Fitting a nanobody to a helix-turn-helix protein

The starting design is a 126-residue nanobody that sits against a helix-turn-helix domain-containing protein from Sphingomonadales, mainly through its CDR2 and CDR3 loops. All structures and binding effects described here come from computation rather than experiment.

Target: MAQTATNQGLKEMQRKTLKVKEVAQALGISRTTIYKLISQGELQRIKLGASTLIAAESVDALLQRHAV

Starting design: EVQLVESGGGLVQPGGSLRLSCAASGRTFSLRVMAWFRQAPGQEREFVAGILLGIGRLLYADSVRGRFTNSRDNSKNTLYLQMNSLRAEDTAVYYCAALARFSSLGILSSRGYDYWGQGTLVTVSS

The predicted pose of the binder on its target:
Amino acid sequence: MAQTATNQGLKEMQRKTLKVKEVAQALGISRTTIYKLISQGELQRIKLGASTLIAAESVDALLQRHAV
Amino acid sequence: EVQLVESGGGLVQPGGSLRLSCAASGRTFSLRVMAWFRQAPGQEREFVAGILLGIGRLLYADSVRGRFTNSRDNSKNTLYLQMNSLRAEDTAVYYCAALARFSSLGILSSRGYDYWGQGTLVTVSS
Repeated sequence: MAQTATNQGLKEMQRKTLKVKEVAQALGISRTTIYKLISQGELQRIKLGASTLIAAESVDALLQRHAV
Repeated sequence: EVQLVESGGGLVQPGGSLRLSCAASGRTFSLRVMAWFRQAPGQEREFVAGILLGIGRLLYADSVRGRFTNSRDNSKNTLYLQMNSLRAEDTAVYYCAALARFSSLGILSSRGYDYWGQGTLVTVSS
């Protein structure tokens, strides 16, 4: 028995796309700011029909960036 | 106020495994990221692995990807680092760190973190 994320966590495959709301909540910013970051190229959107999703790897890149 | 306490360090042979724990207490609801850093003698602290707490997104330094696994016990506010296939160059003091607010420093810089544990020593030696 592995960690408390259970044995399911031992084989976890990270999601490739995230919802705008969950990214906003995780980063502690508004949905408006999310769309601003998308427009600036700081986050990458993926459009799936009428839905807007965020490429998870663009969130990783945003978190790792150094700024001046 | 957040307190972080690491445990699980020790002496291990090359190729061996260890699991580190970081118990977080206090006002942990405000935390956005928890991460492991390590510091070898004469070196700066370097990012090892992290988790974006709101969505459970895991990030790893290239040097440990595929060998180390972060995980979290939601019920106990405990972050684990499973370290497999250990090498001599993994020898370091491992620190748990947490941040409540993102900054322009990003999550790879130790200077971006608000809270730190005392560290736990991992020695990989034959």

Residues are numbered sequentially along each chain, not by an antibody scheme. The binder's CDR2 rests L52 and I55 on the target's helix around A26 and reaches across to target Q14 and D60. CDR3 covers target L27, L63 and Q64, while CDR1 contributes a hydrogen bond to target Q25. Each trial modifies the best design so far, called the template, and substitutions always refer to the binder.

Trial 1 combines V33A and R57Y. V33 has no steady target contact, whereas R57 in CDR2 packs against target Q14 and A56, hydrogen-bonds to the R15 backbone and forms a salt bridge with D60. Predicted affinity is much lower, and no reliable pose emerges. Tyrosine cannot supply the salt bridge, a plausible cost, although V33A may also matter.

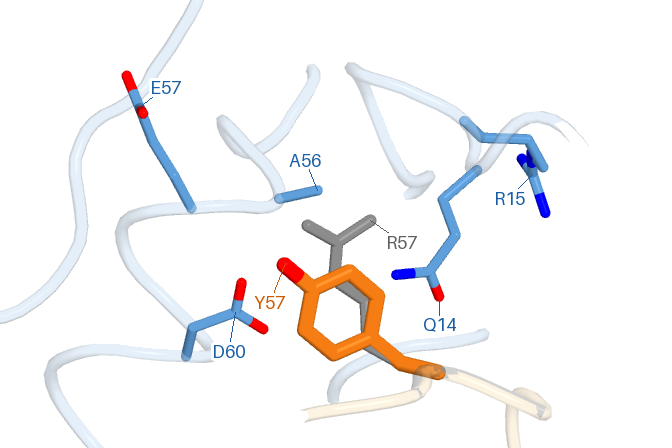
R57Y near target Q14, R15 and D60, with the variant laid onto the earlier pose (old side chain gray, new one orange, target residues blue). The close-ups each come from a single predicted structure, whose polar contacts are dashed; the description keeps to bonds found in a majority of the models.

Trial 2 tests S109Q, at a CDR3 position with no lasting hold on the target. Predicted affinity is essentially unchanged. Glutamine finds no partner either, which probably explains the indifference, and the template keeps serine.

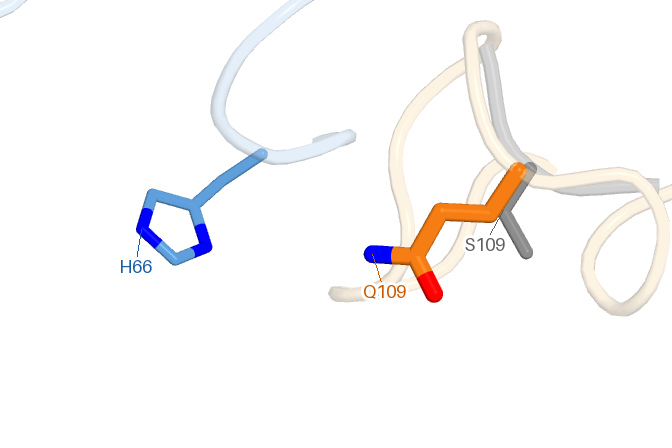
S109Q beside target H66.

Trial 3 makes R32K, R57Y, F102I and I107V. R32 bonds to the target's Q25 backbone, R57 pairs with target D60, F102 covers target L27 and L63, and I107 meets L63 through both side chain and backbone. The variant is predicted to bind far more weakly, with no dependable pose. Shrinking hydrophobic side chains while replacing both arginines may remove too much at once.

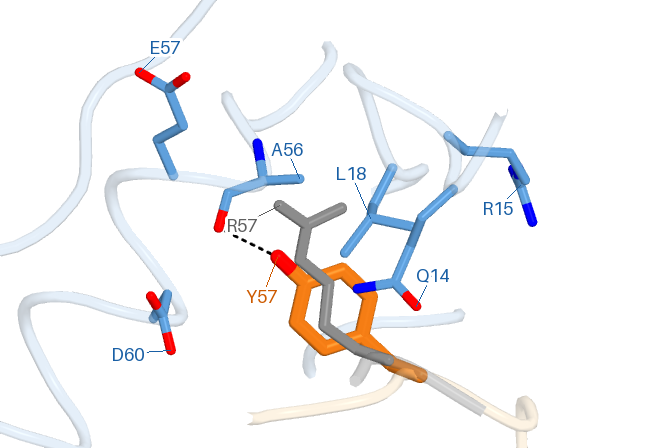
R57Y among target Q14, R15, L18 and D60.

Trial 4 replaces two glycines, with G54K in CDR2 and G106R in CDR3. They only graze target A26 and L63, respectively. Predicted affinity is higher, and this becomes the template. The pose shifts: K54 packs on target A26, R106 lies against target H66 and V68, binder L52 trades A26 for L63, and binder L105 gains target L62. Long side chains probably reach surface that glycine leaves uncovered, though their separate contributions are unknown.

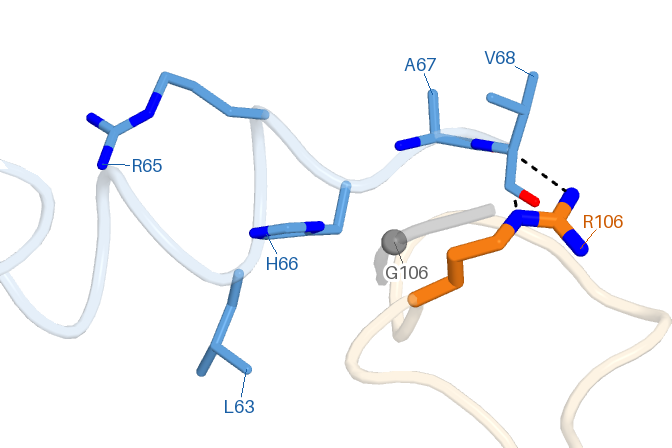
G106R alongside target L63, H66 and V68.

Trial 5 brings together G56V, L105M, R106G and L108W. G56 brushes target Q14, L105 touches target L62, L63 and H66, R106 rests on H66 and V68, and L108 on Q64. Predicted affinity falls sharply, and the pose is uncertain. Losing the arginine or crowding the interface with valine or tryptophan could each be responsible.

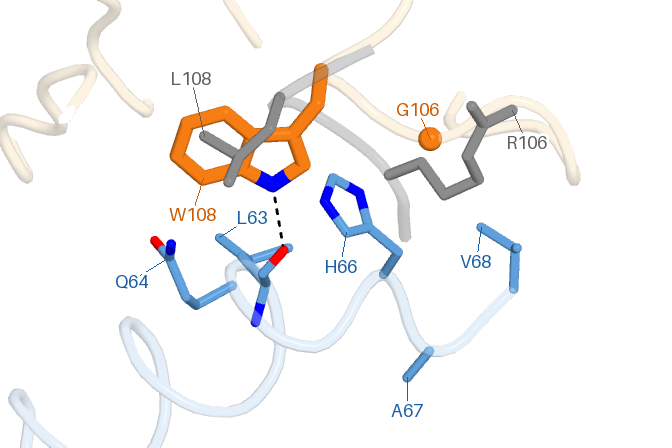
L108W and R106G near target Q64, H66 and V68.

Trial 6 pairs R57Y with I107V, changing the partner of target D60 and a residue that packs on target L63. This variant is predicted to bind much more weakly. V107 still touches L63, and Y57 keeps target Q14 and A56, bonding to the A56 backbone. However, the salt bridge and the R15 bond disappear, and binder K54 leaves target A26. New contacts with target L63 and Q64 apparently do not compensate.

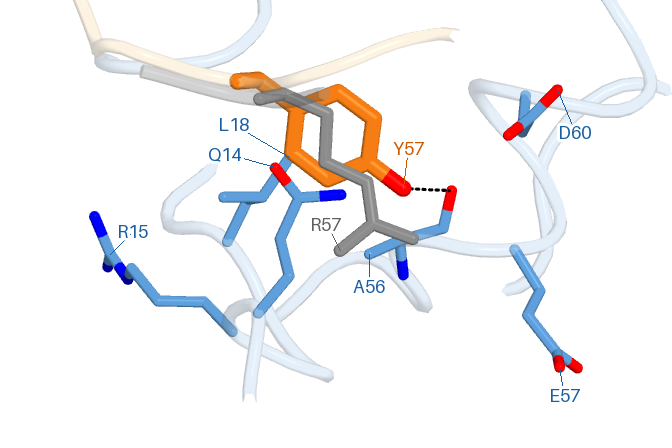
R57Y with target Q14, R15, A56 and D60.

Trial 7 makes R57Y alone, replacing the arginine that links target R15 and D60. Predicted affinity is far lower. Tyrosine again settles on target Q14 and A56, and the pose shifts, with binder K54 losing target A26 and R106 losing target H66. In this template the substitution is costly by itself, probably because arginine's polar contacts help position both loops.

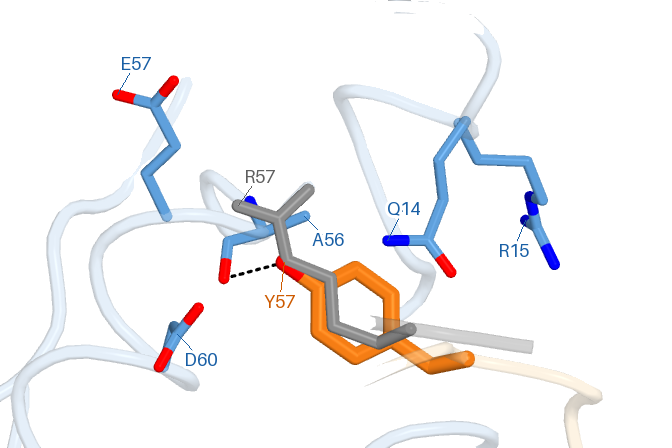
R57Y beside target Q14, A56 and D60.

Trial 8 combines R32I, R57Y, L99P and R101A. R32 bonds to target Q25 and packs on G28, R57 holds its salt bridge, and the two CDR3 residues have no steady target contact. The prediction is for much weaker binding. Y57 now hydrogen-bonds to target D60, but I32 only skims target A26, and the shifted pose again separates binder K54 from A26. That hydrogen bond seems insufficient, and proline may also distort CDR3.

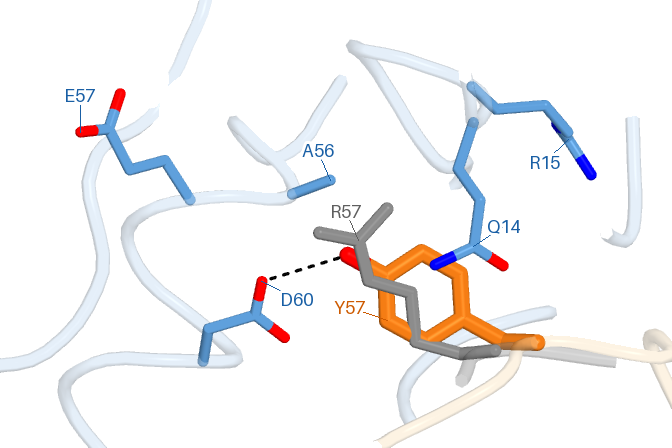
R57Y shown with target Q14, A56 and D60.

Trial 9 tests L105Y in CDR3, where leucine touches target L62, L63 and H66. The variant is predicted to bind more tightly and becomes the template. Tyrosine keeps L62 and exchanges the other contacts for target I29 and L37, while binder I107 gains target Q64. The larger ring likely spans a hydrophobic patch that leucine cannot cover as fully.

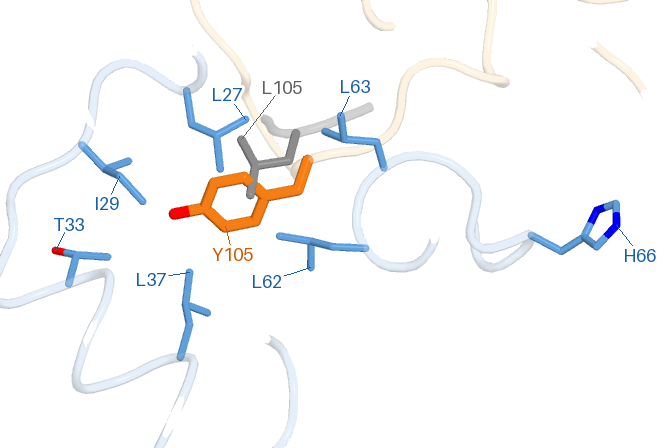
L105Y among target I29, L37 and L62.

Trial 10 makes R57Y, F102N, Y105L and R106G. R57 pairs with target D60, F102 covers target L27 and L63, Y105 occupies its new patch, and R106 now lies near the like-charged target R65. Predicted affinity drops steeply. In the shifted pose, N102 makes no steady contact, L105 returns to target L62 and H66, G106 hardly reaches H66, and binder I107 loses its backbone bond to target L63. Lost hydrophobic coverage and the missing salt bridge probably outweigh any relief of charge repulsion.

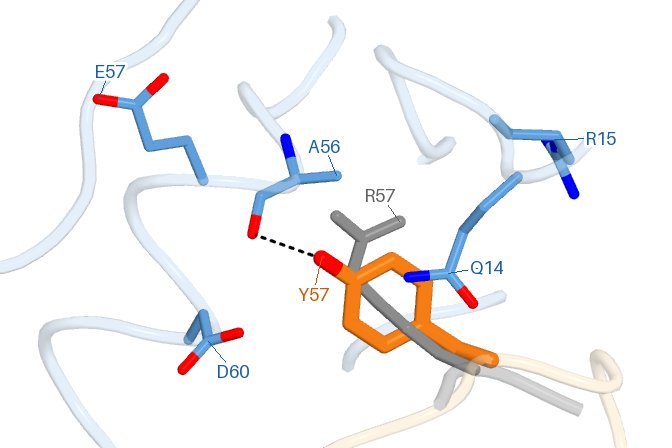
R57Y near target Q14, R15, A56 and D60.

Trial 11 combines R32L, R57Y, Y105L and I107V. R32 contacts target Q25 and G28, R57 holds R15 and D60, Y105 touches I29, L37 and L62, and I107 meets L63 and Q64. Predicted affinity is higher, and all four substitutions enter the template. L32 lightly touches target Q25 through G28, Y57 packs on target Q14, A56 and D60, L105 moves to L27 and I29, and V107 retains the backbone bond to L63.

This sequence differs from the trial 6 variant only by R32L, so that substitution makes the difference in this background. Its slight contacts do not explain the gain. Leucine may let the loops settle into an arrangement that suits Y57, in which the salt bridge is dispensable.

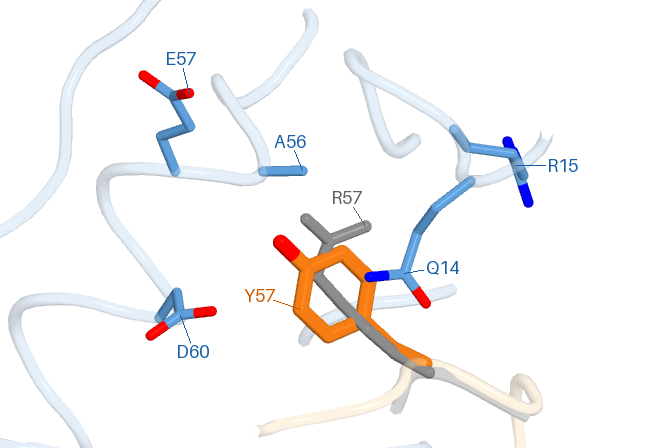
R57Y against target Q14, A56 and D60.

Trial 12 pairs L58F with L108P. L58 packs on target Q14 and bonds to it through the backbone, while L108 rests on target Q64 and H66. The pair is predicted to bind far more weakly. Neither replacement keeps a steady contact, and the pose shifts, bringing binder framework residues F37 and F47 onto the target while F102 leaves target L63. The ring's bulk or proline's rigid backbone may be displacing the loops.

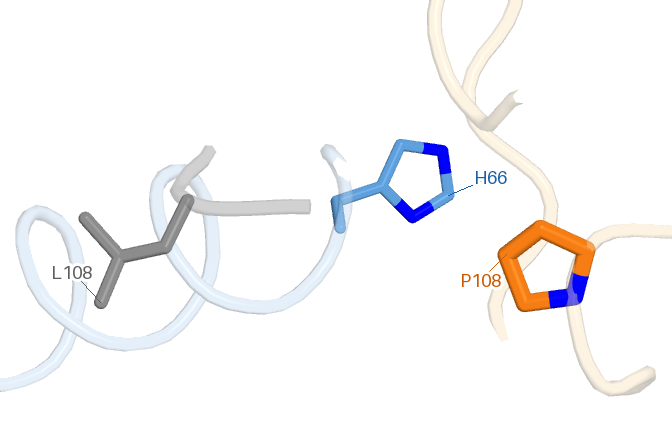
L108P near target H66, with the old binder laid onto the new pose.

Trial 13 makes L32A, K54A, L99P and S104D. L32 skims target Q25 through G28, K54 packs on Q25 and A26, and the others lack steady contacts. Predicted affinity is much lower, and no trustworthy pose is found. The alanines may strip support from this helix end, although the proline or added negative charge could also disturb CDR3.

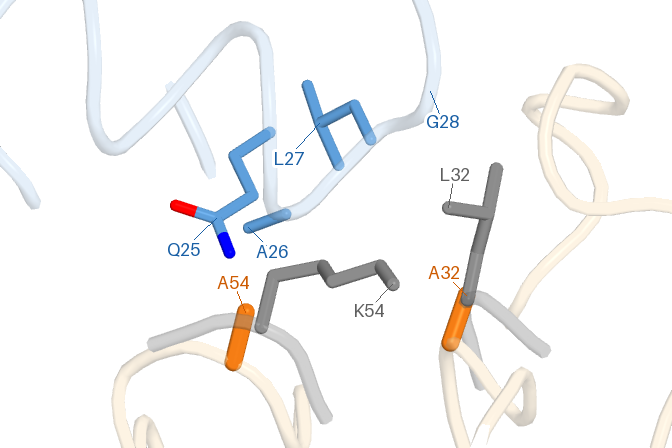
K54A and L32A beside target Q25, A26, L27 and G28.

Trial 14 tests L59R with L108S. L59 in CDR2 packs on target D60 and L63, and L108 on target Q64 and H66. Binding is predicted to be far weaker, with the pose left unresolved. Arginine might seem a natural partner for D60, but both substitutions replace nonpolar packing with polar groups, which may suit this helix face poorly.

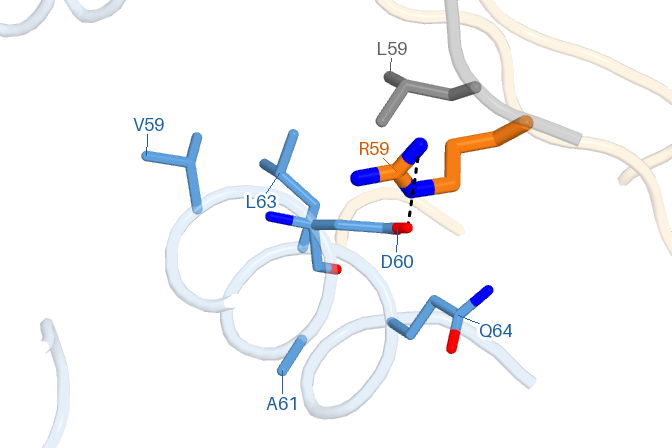
L59R near target D60, L63 and Q64.

Trial 15 makes only L32V, shortening the CDR1 side chain that brushes target Q25 through G28. Predicted affinity is far lower, and no convincing pose remains. Such light contacts do not account for so large an effect. Valine branches close to the backbone, like the isoleucine in trial 8, so leucine's particular shape may matter more than hydrophobicity alone.

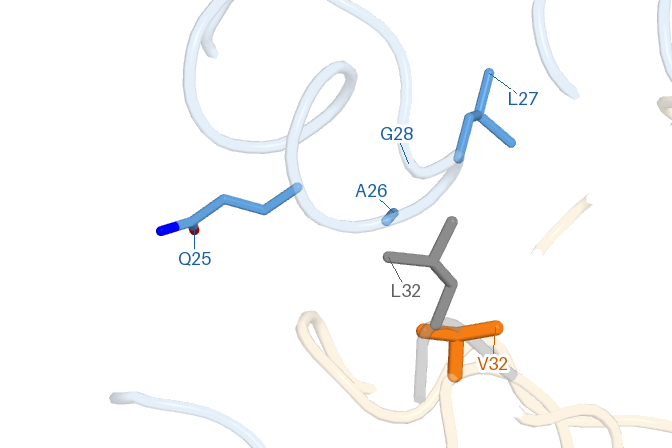
L32V next to target Q25, A26, L27 and G28.

Trial 16 combines L59T and F102W. Both old residues touch target L63, with L59 also on D60 and F102 on L27. The variant is predicted to bind much more weakly. T59 hydrogen-bonds to D60 but leaves L63, and W102 extends to target L62 and H66. Meanwhile the pose shifts, and CDR2 loses contacts with target L18 and Q14. The local gains seem to come at the expense of the overall fit.

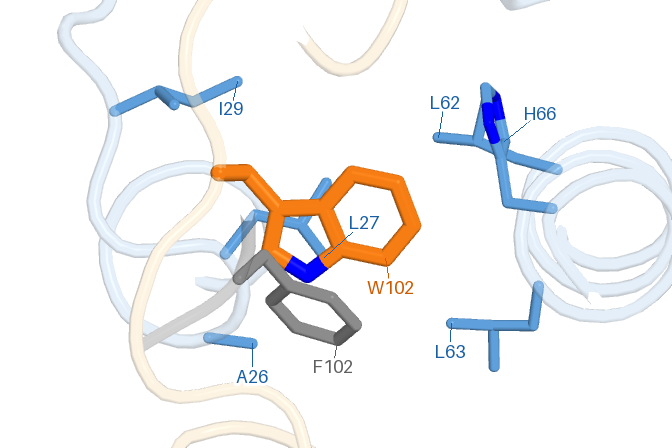
F102W among target L27, L62, L63 and H66.

Trial 17 tests L59W alone, enlarging the leucine that lies on target D60 and L63. Predicted affinity falls a long way, and the binder has no well-defined pose. Together with the arginine and threonine variants, this suggests a site that prefers a medium-sized nonpolar side chain, though only tryptophan is tested in isolation.

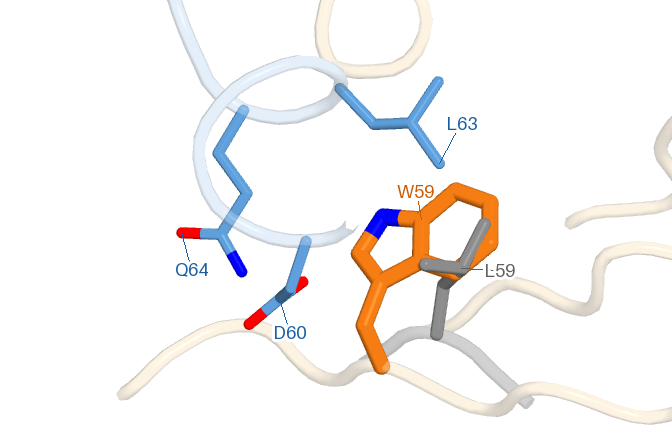
L59W beside target D60, L63 and Q64.

Trial 18 makes L32Q, Y57N, L105I and R106K. L32 skims the target near A26, Y57 covers target Q14, A56 and D60, L105 packs on L27 and I29, and R106 lies along R65 and A67 while bonding to the H66 backbone. Predicted affinity is lower, and the binder adopts a different pose. Q32 bonds to target Q64 and N57 to the target's L27 backbone, while I105 barely reaches the target and K106 has no steady contact. The new hydrogen bonds apparently fail to replace the lost packing.

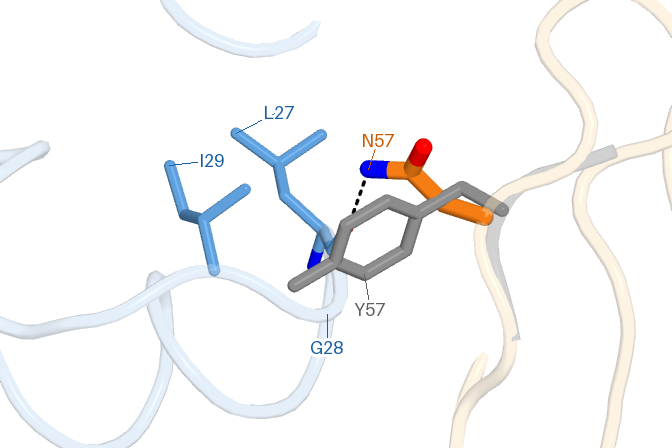
Y57N near target L27, G28 and I29, with the old binder laid onto the new pose.

Trial 19 tests L58I, where leucine meets target Q14 through both side chain and backbone. Predicted affinity stays about the same, and the template keeps leucine. Isoleucine loses the packing but preserves the backbone hydrogen bond, suggesting that the bond is the more important contact.

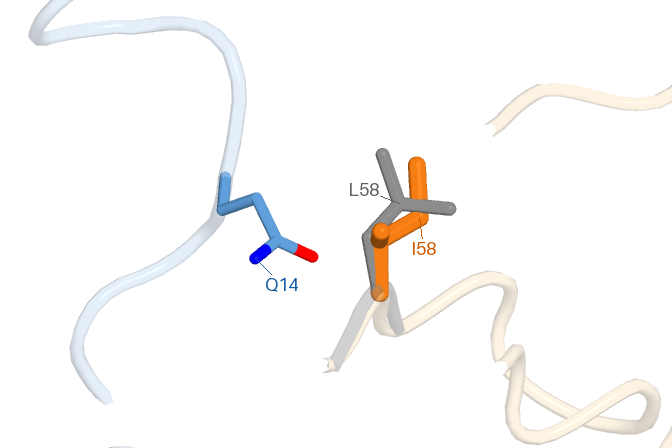
L58I beside target Q14.

The best design overall comes from trial 11 and carries R32L, G54K, R57Y, G106R and I107V. It is predicted to bind far more tightly than the start, with a confidently modelled interface that includes framework contacts to target N7, L10 and Q64.

Final design: EVQLVESGGGLVQPGGSLRLSCAASGRTFSLLVMAWFRQAPGQEREFVAGILLKIGYLLYADSVRGRFTNSRDNSKNTLYLQMNSLRAEDTAVYYCAALARFSSLRVLSSRGYDYWGQGTLVTVSS

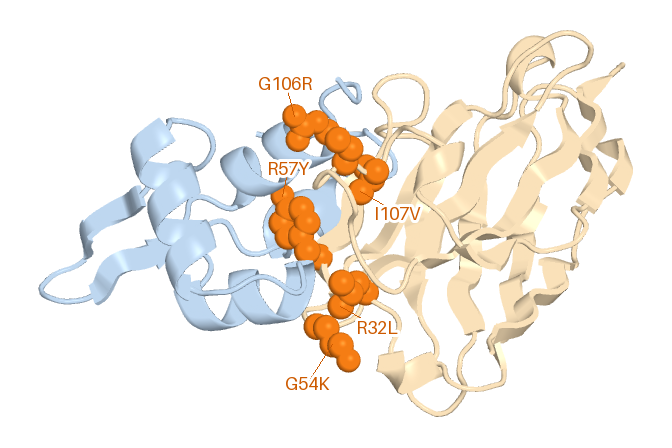
The final complex, with the target pale blue, the binder pale orange and side chains that differ from the start as orange spheres.

The predictions favor a binder that covers the target's hydrophobic surface around A26, L27, I29 and L63. Binder L52, I55, L59, F102, L105 and V107 provide that coverage, with L108 alongside on target Q64 and H66, and backbone hydrogen bonds from positions 58 and 107 hold target Q14 and L63. Long side chains at binder positions 54 and 106, introduced together, reach the edges of the site. Position 57 depends on context: arginine is favored while R32 is present, whereas tyrosine works alongside L32. Tyrosine at 105 helps in the earlier template but is untested with L32.

The substitutions to avoid on the clearest evidence are valine at binder position 32, tryptophan at 59, and tyrosine at 57 while R32 remains. Combinations that put polar residues at 59, 102 or 108, or proline in CDR3, also have lower predicted affinity, though the individual causes remain uncertain.